Designing a nanobody against CutA

How can a binder grip a surface that mixes opposite charges, polar amides and aromatic rings? Covering such groups strips away their water, so each needs a suitable partner. That is the problem at this site on the divalent-cation tolerance protein CutA from Chlamydiia. All structures and outcomes here are computed rather than measured, and the predicted effects on binding may be mistaken.

Target sequence: MTTFIEVYWTSGSLEEARKISRYLVQERLVACAQIIPWIESVYMWNNQLETAQESKITLKTQLANFEKIKEIILQNCSYQVPEITYVTLDGGNKEYLEWLETSTPNFSSTYIKESI

Starting nanobody: QVQLVESVGGLVQPGDSLRLSCAASGPGSGNIIVAWFRQVPGKEREFVSHISRGGLAFYADSVEGRFTISRDSAKRTVYLQMNTLAPEDTAAYYCAAGGIFGGSPRDARRWDSWGQGTLVTVSS

Backbone model:
């Protein structure tokens, strides 16, 4: 049974967002990467209100690919603790979900990126 | 805290090449993001290049195509190969390490470990 997910990832760099997203699509780990090139994030850090200019990425994929996607993002993003979360897609139009599945083949051998 | 040591820079002529290295040691030095910045006196540190833990390279527009960043994980060393050097490349070059929390990797204020700096002079 195929479980479809939407992965959320926040990057401090549009350049980083573009390079990593292109790689993920080329490797067929995600069917689609949607990049919102500019967001403003507001949060508390060290008891101070912070504002940051970031990029937000949404990845459409299968749950089976999540751990490999997470590993690739963690190895290549500049943040120590980037947002990498997902939600399950409980439904969608049939033809879109079929495309999502065929665009992200379920490989039993996981691509392993050599570490530096 | 990661400790960083840059190689000795140098005095070169326009068009020459020079390779800088940044050797990392200490706790956590085995899997780090490394950046190069440079500084001309009286100005803020300028981003030059950085390389991800996974080996993905990023460059400032002013150096792209001329500079190449690379790493040797076994030696815990990052290199900056600087080709086709010009007088405007004259600066103190600093390596920086660590992942950042929030903000751009191009912003020097977001890096927490720095080398001592090394001077590169390109004659005019």
């Amino acid at each position: 049974m195929t479980t479809f997910i939407e992965v959320y990832w926040t990057s401090g760099s549009l350049e980083e967002a573009r390079k990593i997203s292109r790689y993920l699509v080329q490797e067929r780990l995600v069917a689609c990467a949607q990049i919102i090139p500019w967001i403003e994030s507001v949060y508390m850090w060290n008891n101070q209100l912070e504002t940051a200019q970031e990029s937000k990425i949404t990845l459409k994929t299968q749950l089976a690919n999540f751990e490999k996607i997470k590993e690739i993002i963690l190895q290549n993003c500049s943040y120590q603790v980037p947002e990498i979360t997902y939600v399950t897609l409980d439904g969608g139009n049939k033809e879109y979900l079929e495309w999502l599945e065929t665009s992200t083949p379920n490989f039993s051998s996981t691509y392993i990126k050599e570490s530096i | 805290q990661v400790q960083l040591v840059e190689s000795v820079g140098g005095l070169v002529q326009p068009g020459d090449s020079l390779r800088l290295s940044c050797a990392a040691s200490g706790p956590g030095s085995g899997n780090i993001i490394v950046a190069w910045f440079r500084q001309v006196p009286g100005k803020e540190r300028e981003f030059v290049s950085h390389i991800s833990r996974g080996g993905l390279a990023f460059y400032a527009d002013s150096v792209e195509g001329r500079f190449t960043i690379s790493r040797d994980s076994a030696k815990r060393t990052v290199y900056l190969q600087m080709n086709t050097l010009a007088p405007e490349d004259t600066a103190a070059y600093y390596c920086a390490a660590g992942g950042i929390f929030g903000g751009s990797p191009r912003d020097a204020r977001r890096w927490d470990s720095w080398g001592q700096g090394t001077l590169v002079t390109v004659s005019s």

Numbering is sequential along each chain, with no antibody scheme. Every change is in the nanobody's binding loops, CDR1 to CDR3. Each mutant is made from, and compared with, the parent sequence, meaning the best design so far.

1. What do p.Gly102Ile and p.Gly103Trp do in CDR3? Result: The mutant ranks far worse. In the parent, Gly102 grazes target Tyr43 and Tyr79, and the Gly103 backbone hydrogen-bonds to Tyr79. The mutant cannot be placed reliably on the target. Added bulk may distort this turn, but neither change can be singled out.

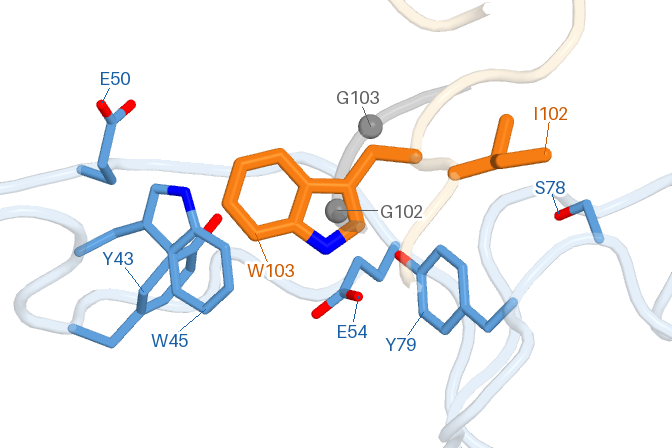
The changes p.Gly102Ile and p.Gly103Trp near target Tyr43 and Tyr79, with old side chains gray, new ones orange and target residues blue. Throughout, dashed lines are the polar contacts of just the one model drawn; the discussion ignores those that don't recur across predictions.

2. How does p.Ala57Arg in CDR2 fare with p.Pro105Asn in CDR3? Result: The pair comes out behind in the prediction, with an uncertain binding position. The Ala57 backbone originally hydrogen-bonds to target Lys19, while Pro105 rests against target Ser13 and Ser78. Repulsion between arginine and lysine could contribute.

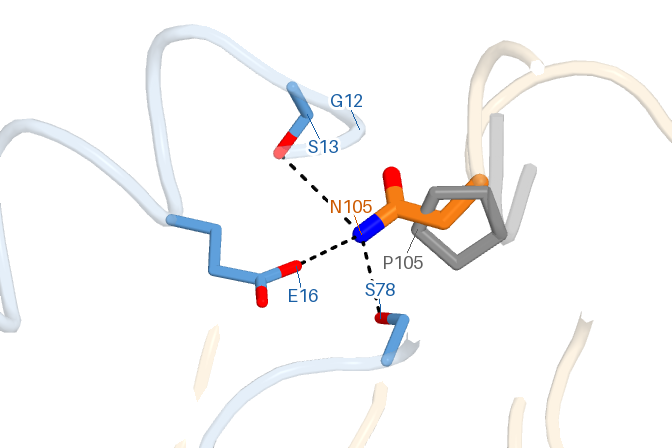
The change p.Pro105Asn near target Ser13 and Ser78.

3. What follows from p.Ile33Pro in CDR1 and p.Ser52Thr in CDR2? Result: The ranking is far worse, and no dependable complex emerges. The parent's Ile33 touches target Ser78, and its Ser52 hydrogen-bonds to target Asn76. Proline restricts the backbone and threonine adds a branch, so either could disturb the fit.

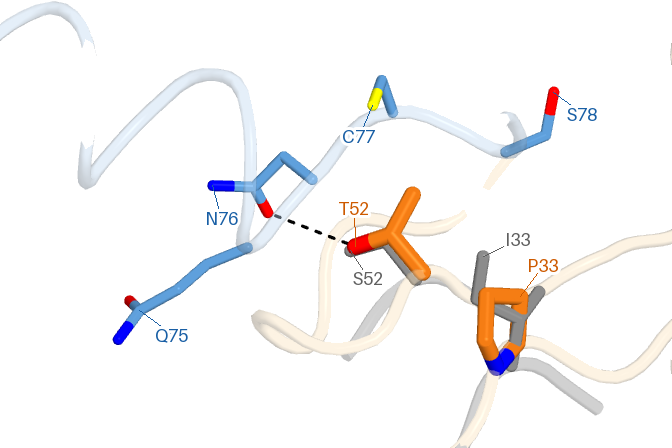
The changes p.Ile33Pro and p.Ser52Thr near target Asn76 and Ser78.

4. What about p.Gly54Arg in CDR2 with p.Gly99Ser in CDR3? Result: This mutant falls far behind in the prediction and has no convincing placement. Gly54 normally makes a backbone-to-backbone hydrogen bond with target Gln75, whereas Gly99 only brushes target Ser78 and Gln80. The close approach at 54 may require glycine.

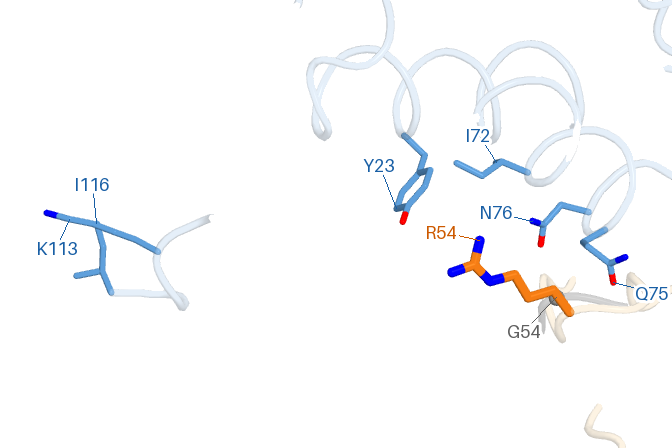
The change p.Gly54Arg near target Gln75 and Asn76.

5. What does p.Phe101Tyr do in CDR3? Result: The ranking stays about level, so the parent remains. Phenylalanine lies against target Trp45, Gln80 and Val81. Tyrosine hydrogen-bonds to Gln80 but leaves the other two, apparently an even trade of nonpolar for polar contact.

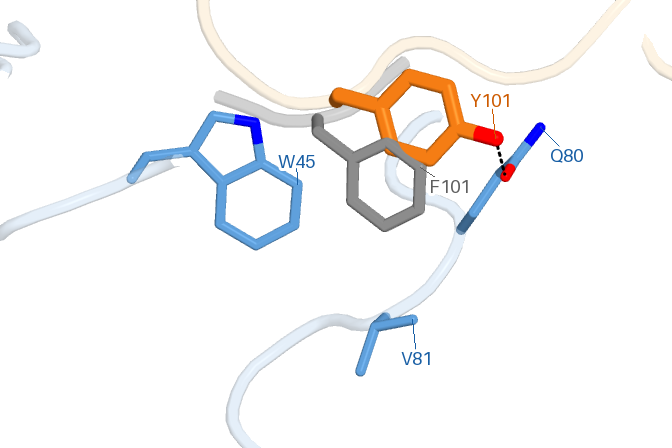
The change p.Phe101Tyr near target Trp45, Gln80 and Val81.

6. How do p.Gly99Arg and p.Phe101Arg fare in CDR3? Result: The mutant comes out ahead in the prediction and becomes the parent. Arg101 gives up target Gln80 and Val81, but still lies against Trp45 and adds a salt bridge to Glu50. Arg99 merely skims Gln80, and binder Pro105 loses target Ser13. Arg101 is the likelier contributor, since arginine suits both rings and acids, though the pairing prevents firm credit.

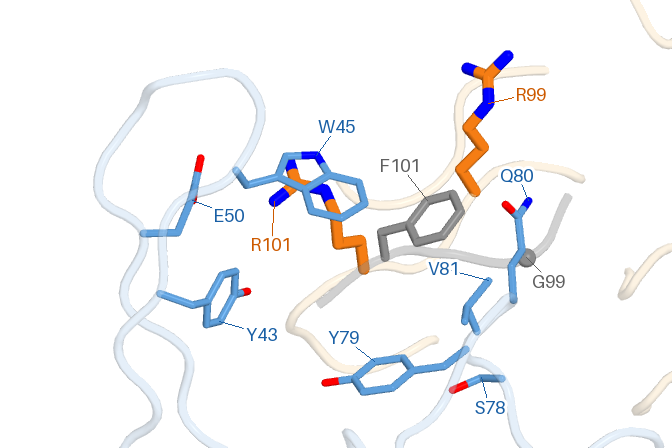
The changes p.Gly99Arg and p.Phe101Arg near target Trp45, Glu50 and Gln80.

7. What happens with p.Gly54Ser and p.Leu56Asn in CDR2? Result: They rank far worse, leaving the binding position unresolved. In the parent, Gly54 bonds to the backbone of target Gln75, and Leu56 leans on target Lys19 and Asn76. Lost flexibility, lost nonpolar surface or both could be responsible.

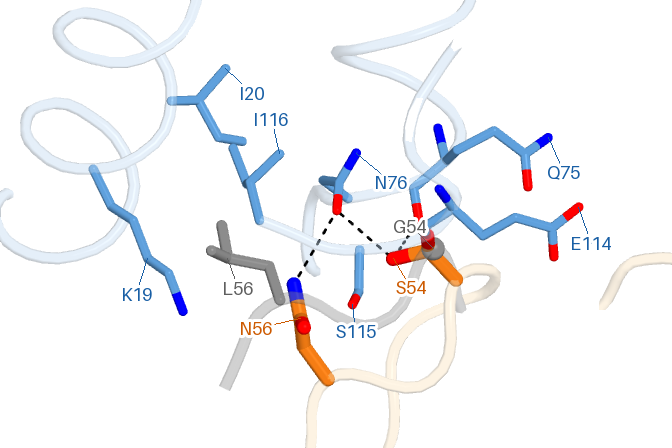
The changes p.Gly54Ser and p.Leu56Asn near target Lys19, Gln75 and Asn76.

8. What does p.Leu56Glu do alone in CDR2? Result: It lands far behind in the prediction, without a trustworthy complex. Glutamate might seem a natural partner for target Lys19, but leucine probably serves by covering the lysine's hydrocarbon stem and neighbouring Asn76. A charge would be costly to bury there.

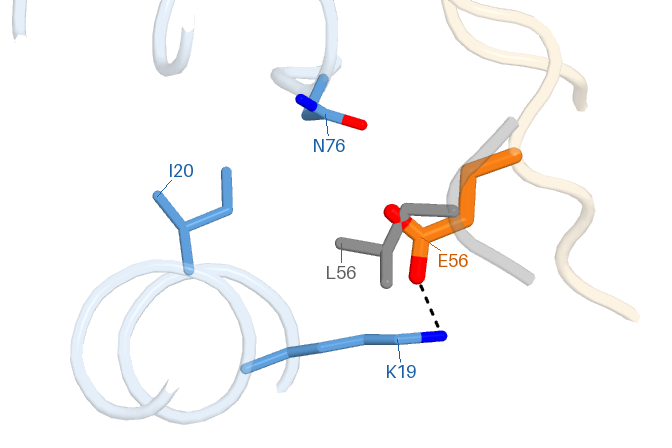
The change p.Leu56Glu near target Lys19, Ile20 and Asn76.

9. How does p.Pro105Gln fare in CDR3? Result: It ranks about the same, and proline stays. Contact with target Ser78 gives way to a hydrogen bond with target Ser13, suggesting that the proline ring is not essential.

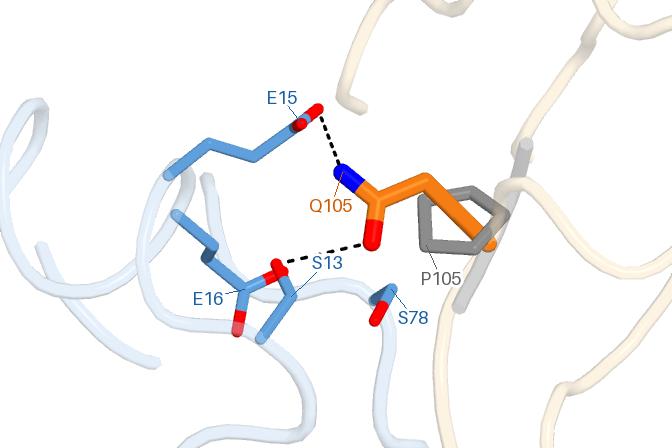
The change p.Pro105Gln near target Ser13 and Ser78.

10. What is the effect of p.Arg53Gln in CDR2? Result: The ranking is essentially unchanged, so arginine stays. Glutamine keeps the backbone bond to target Gln75 but loses the snug contact there and the bond to the Leu74 backbone. Binder Arg99 now bonds to the target backbone at Leu74 and Cys77, and binder Ile100 to that at Ser78, while Arg101 loses its Glu50 salt bridge. These shifts seem to cancel.

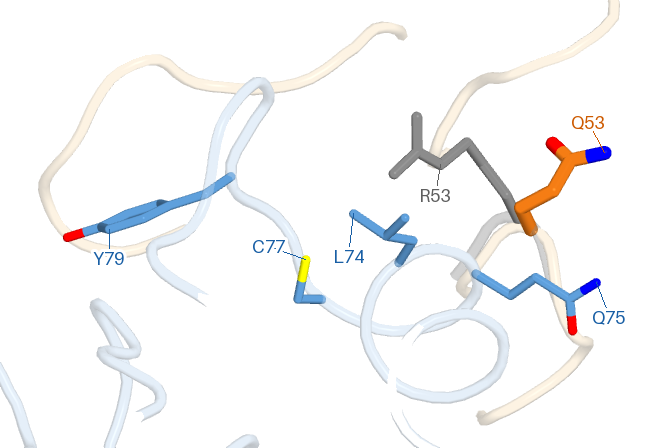
The change p.Arg53Gln near target Leu74 and Gln75.

11. What about p.Ser52Asn in CDR2 with p.Arg101Leu in CDR3? Result: The mutant ranks far worse and cannot be positioned with confidence. Ser52 had bonded to target Asn76, and Arg101 had engaged target Trp45 and Glu50. Leucine cannot form a salt bridge, and asparagine may crowd the site; their shares are unknown.

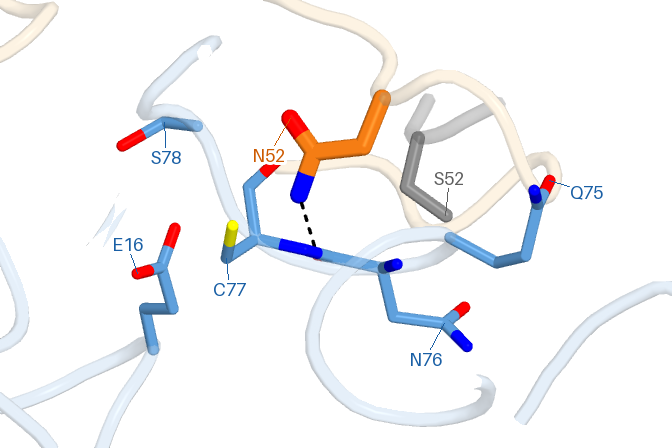
The change p.Ser52Asn near target Asn76.

12. What does p.Ala57Thr do in CDR2? Result: It ranks better and is carried forward. The backbone bond to target Lys19 persists, and threonine adds no contact of its own. Elsewhere, binder Arg53 and Ile100 gain hydrogen bonds to the target backbone at Cys77 and Gln80, respectively. The benefit may be indirect, perhaps because a branched side chain steadies the strand.

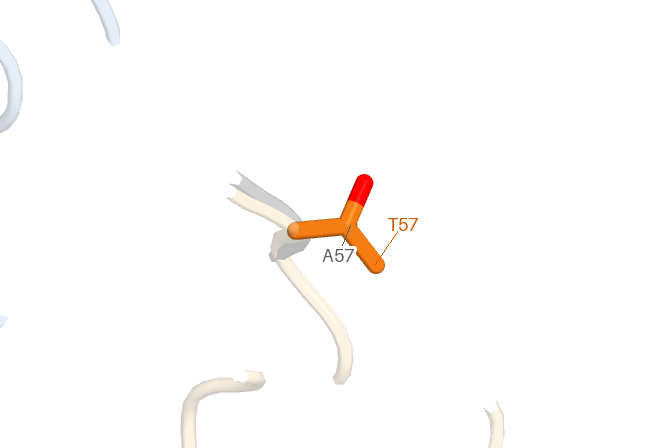
The change p.Ala57Thr, with no target residue close enough to be drawn.

13. How do p.Arg99Gly and p.Gly102Arg fare in CDR3? Result: The prediction puts them ahead, and both enter the parent sequence. Gly102 offered only a backbone bond to target Tyr79. Arg102 forms a salt bridge to Glu54, hydrogen-bonds to Tyr43 and lies against Tyr43, Ala52 and Tyr79. Restoring Gly99 sacrifices a hydrogen bond to target Gln80. Binder Ile100 gains a backbone bond to Ser78, while binder Arg53 and Ser104 lose bonds to the target backbone. Arginine's fit to this acidic, aromatic patch plausibly explains the gain, though it is not tested alone.

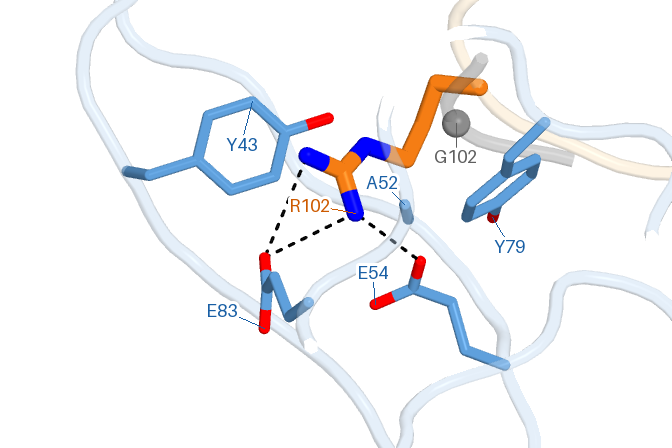
The change p.Gly102Arg near target Tyr43, Glu54 and Tyr79.

14. What follows from p.Thr57Arg in CDR2 and p.Gly103Phe in CDR3? Result: The ranking is far worse, with no credible binding position. Both original residues bond through their backbones, Thr57 to target Lys19 and Gly103 to target Tyr79. Large side chains could upset either arrangement.

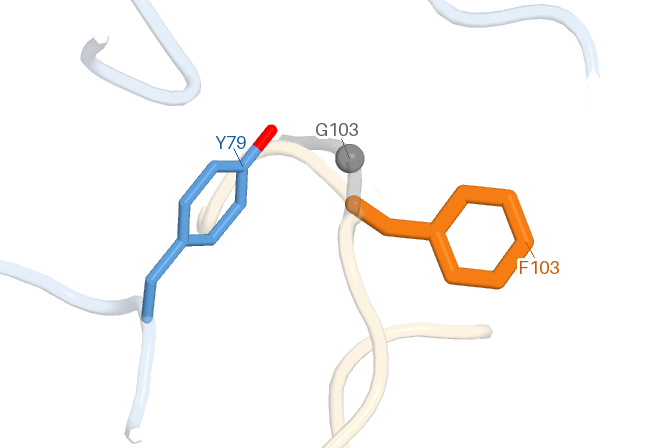
The change p.Gly103Phe near target Tyr79.

15. What happens with p.Ser52Arg in CDR2 and p.Pro105Val in CDR3? Result: The pair comes out far behind in the prediction. Arg52 reaches target Glu16 with a salt bridge, bonds to the Asn76 backbone and presses on Cys77 and Ser78. But Val105 loses proline's contact with Ser13 and scarcely reaches Ser78, while binder Ile100 and Gly103 both lose target Tyr79. The new contacts may come at the price of displacing CDR3.

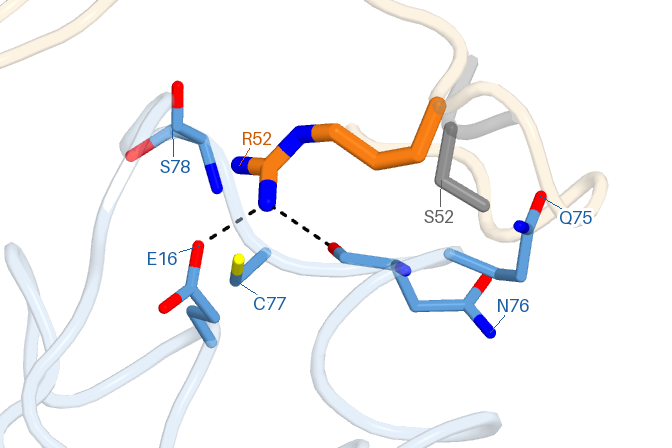
The change p.Ser52Arg near target Glu16, Asn76 and Ser78.

16. What does p.His50Arg do in CDR2? Result: This mutant ranks better and becomes the parent. Histidine's hydrogen bond to target Glu16 turns into a salt bridge, although binder Arg102 slips off target Ala52. A dependable positive charge probably suits the glutamate better than histidine, which is usually neutral.

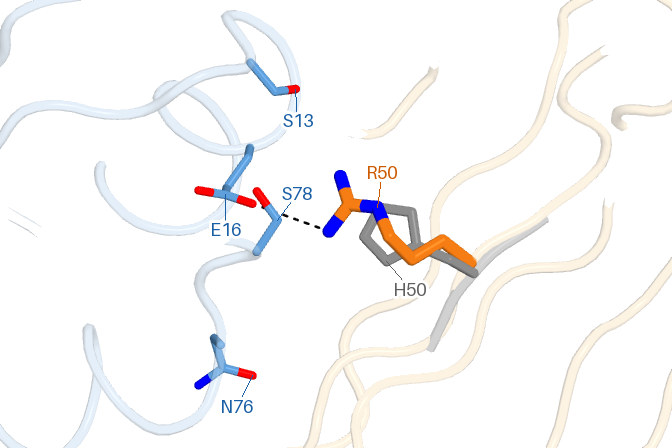
The change p.His50Arg near target Ser13 and Glu16.

17. How does p.Phe58Val fare in CDR2? Result: It finishes far behind in the prediction. The phenyl ring spans target Glu15, Glu16 and Lys19, whereas valine reaches only Glu15. New contacts from binder Arg50, Ser52 and Leu56 do not compensate, suggesting that broad coverage of this helix matters.

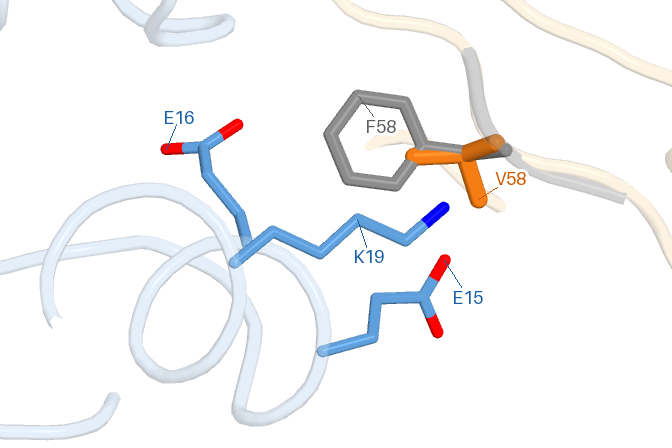
The change p.Phe58Val near target Glu15, Glu16 and Lys19.

18. What is the effect of p.Gly103Leu in CDR3? Result: It ranks worse. The backbone bond to target Tyr79 disappears, and leucine only grazes Gly12 and Tyr79. Binder Gly98 loses target Gln80 and Ile100 loses Ser78, although binder Arg53 and Arg110 pick up bonds to those residues. Glycine probably permits the loop's close fit, consistent with the tryptophan and phenylalanine mutants.

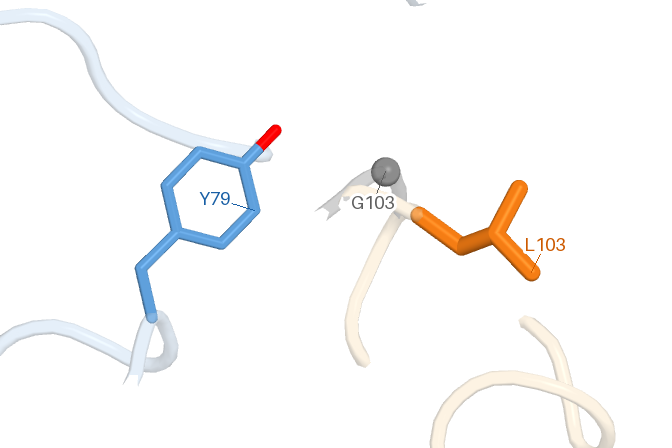
The change p.Gly103Leu near target Tyr79.

19. What do p.Ser52Thr and p.Arg53Asn do in CDR2? Result: The prediction places them behind the parent. Thr52 keeps serine's hydrogen bond to target Asn76, and Asn53 keeps arginine's backbone bond and contact with target Gln75. The contacts do not explain the decline.

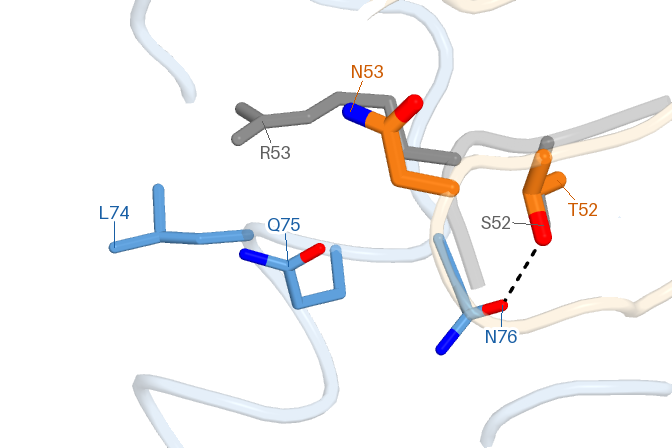
The changes p.Ser52Thr and p.Arg53Asn near target Gln75 and Asn76.

The best design overall is mutant 16, which ranks far better than the start and has a confidently predicted interface. It carries p.His50Arg, p.Ala57Thr, p.Phe101Arg and p.Gly102Arg, with position 99 back to glycine.

Final nanobody: QVQLVESVGGLVQPGDSLRLSCAASGPGSGNIIVAWFRQVPGKEREFVSRISRGGLTFYADSVEGRFTISRDSAKRTVYLQMNTLAPEDTAAYYCAAGGIRRGSPRDARRWDSWGQGTLVTVSS

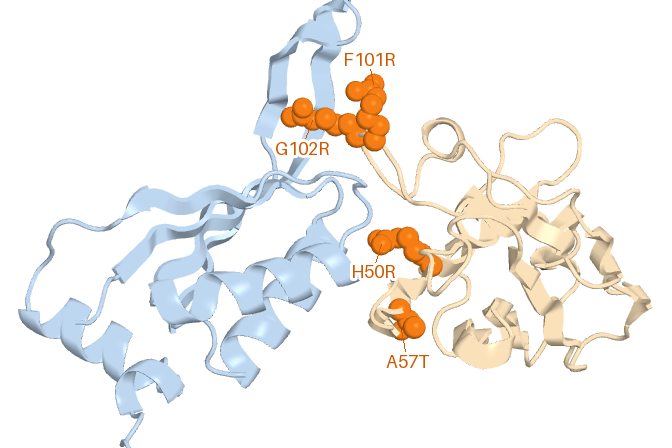
The whole final complex, with the target pale blue, the binder pale orange and side chains that differ from the start as orange spheres.

What does this target want from a binder? The predictions favor arginines facing its glutamates: binder Arg50 at Glu16, Arg101 at Glu50, Arg102 at Glu54 and the original, unvaried Arg106 at Glu15. Arg101 and Arg102 also lie against target aromatic rings. Over the helix bearing target Lys19, the predictions favor nonpolar cover from binder Leu56 and Phe58, with threonine between them.

Backbone hydrogen bonds carry much of the rest, from binder positions 53 and 54 to target Gln75, and from 98, 100 and 103 to target Ser78 through Gln80. Glycine is favored at 103. Gly54 and Ser52 also look worth keeping, although their replacements are tested only in pairs. Positions 53 and 105 each tolerate glutamine. The predictions argue against an acid at 56, shrinking 58 to valine, bulk at 103, and adding arginine wherever an acid is in reach without regard for the surrounding fit.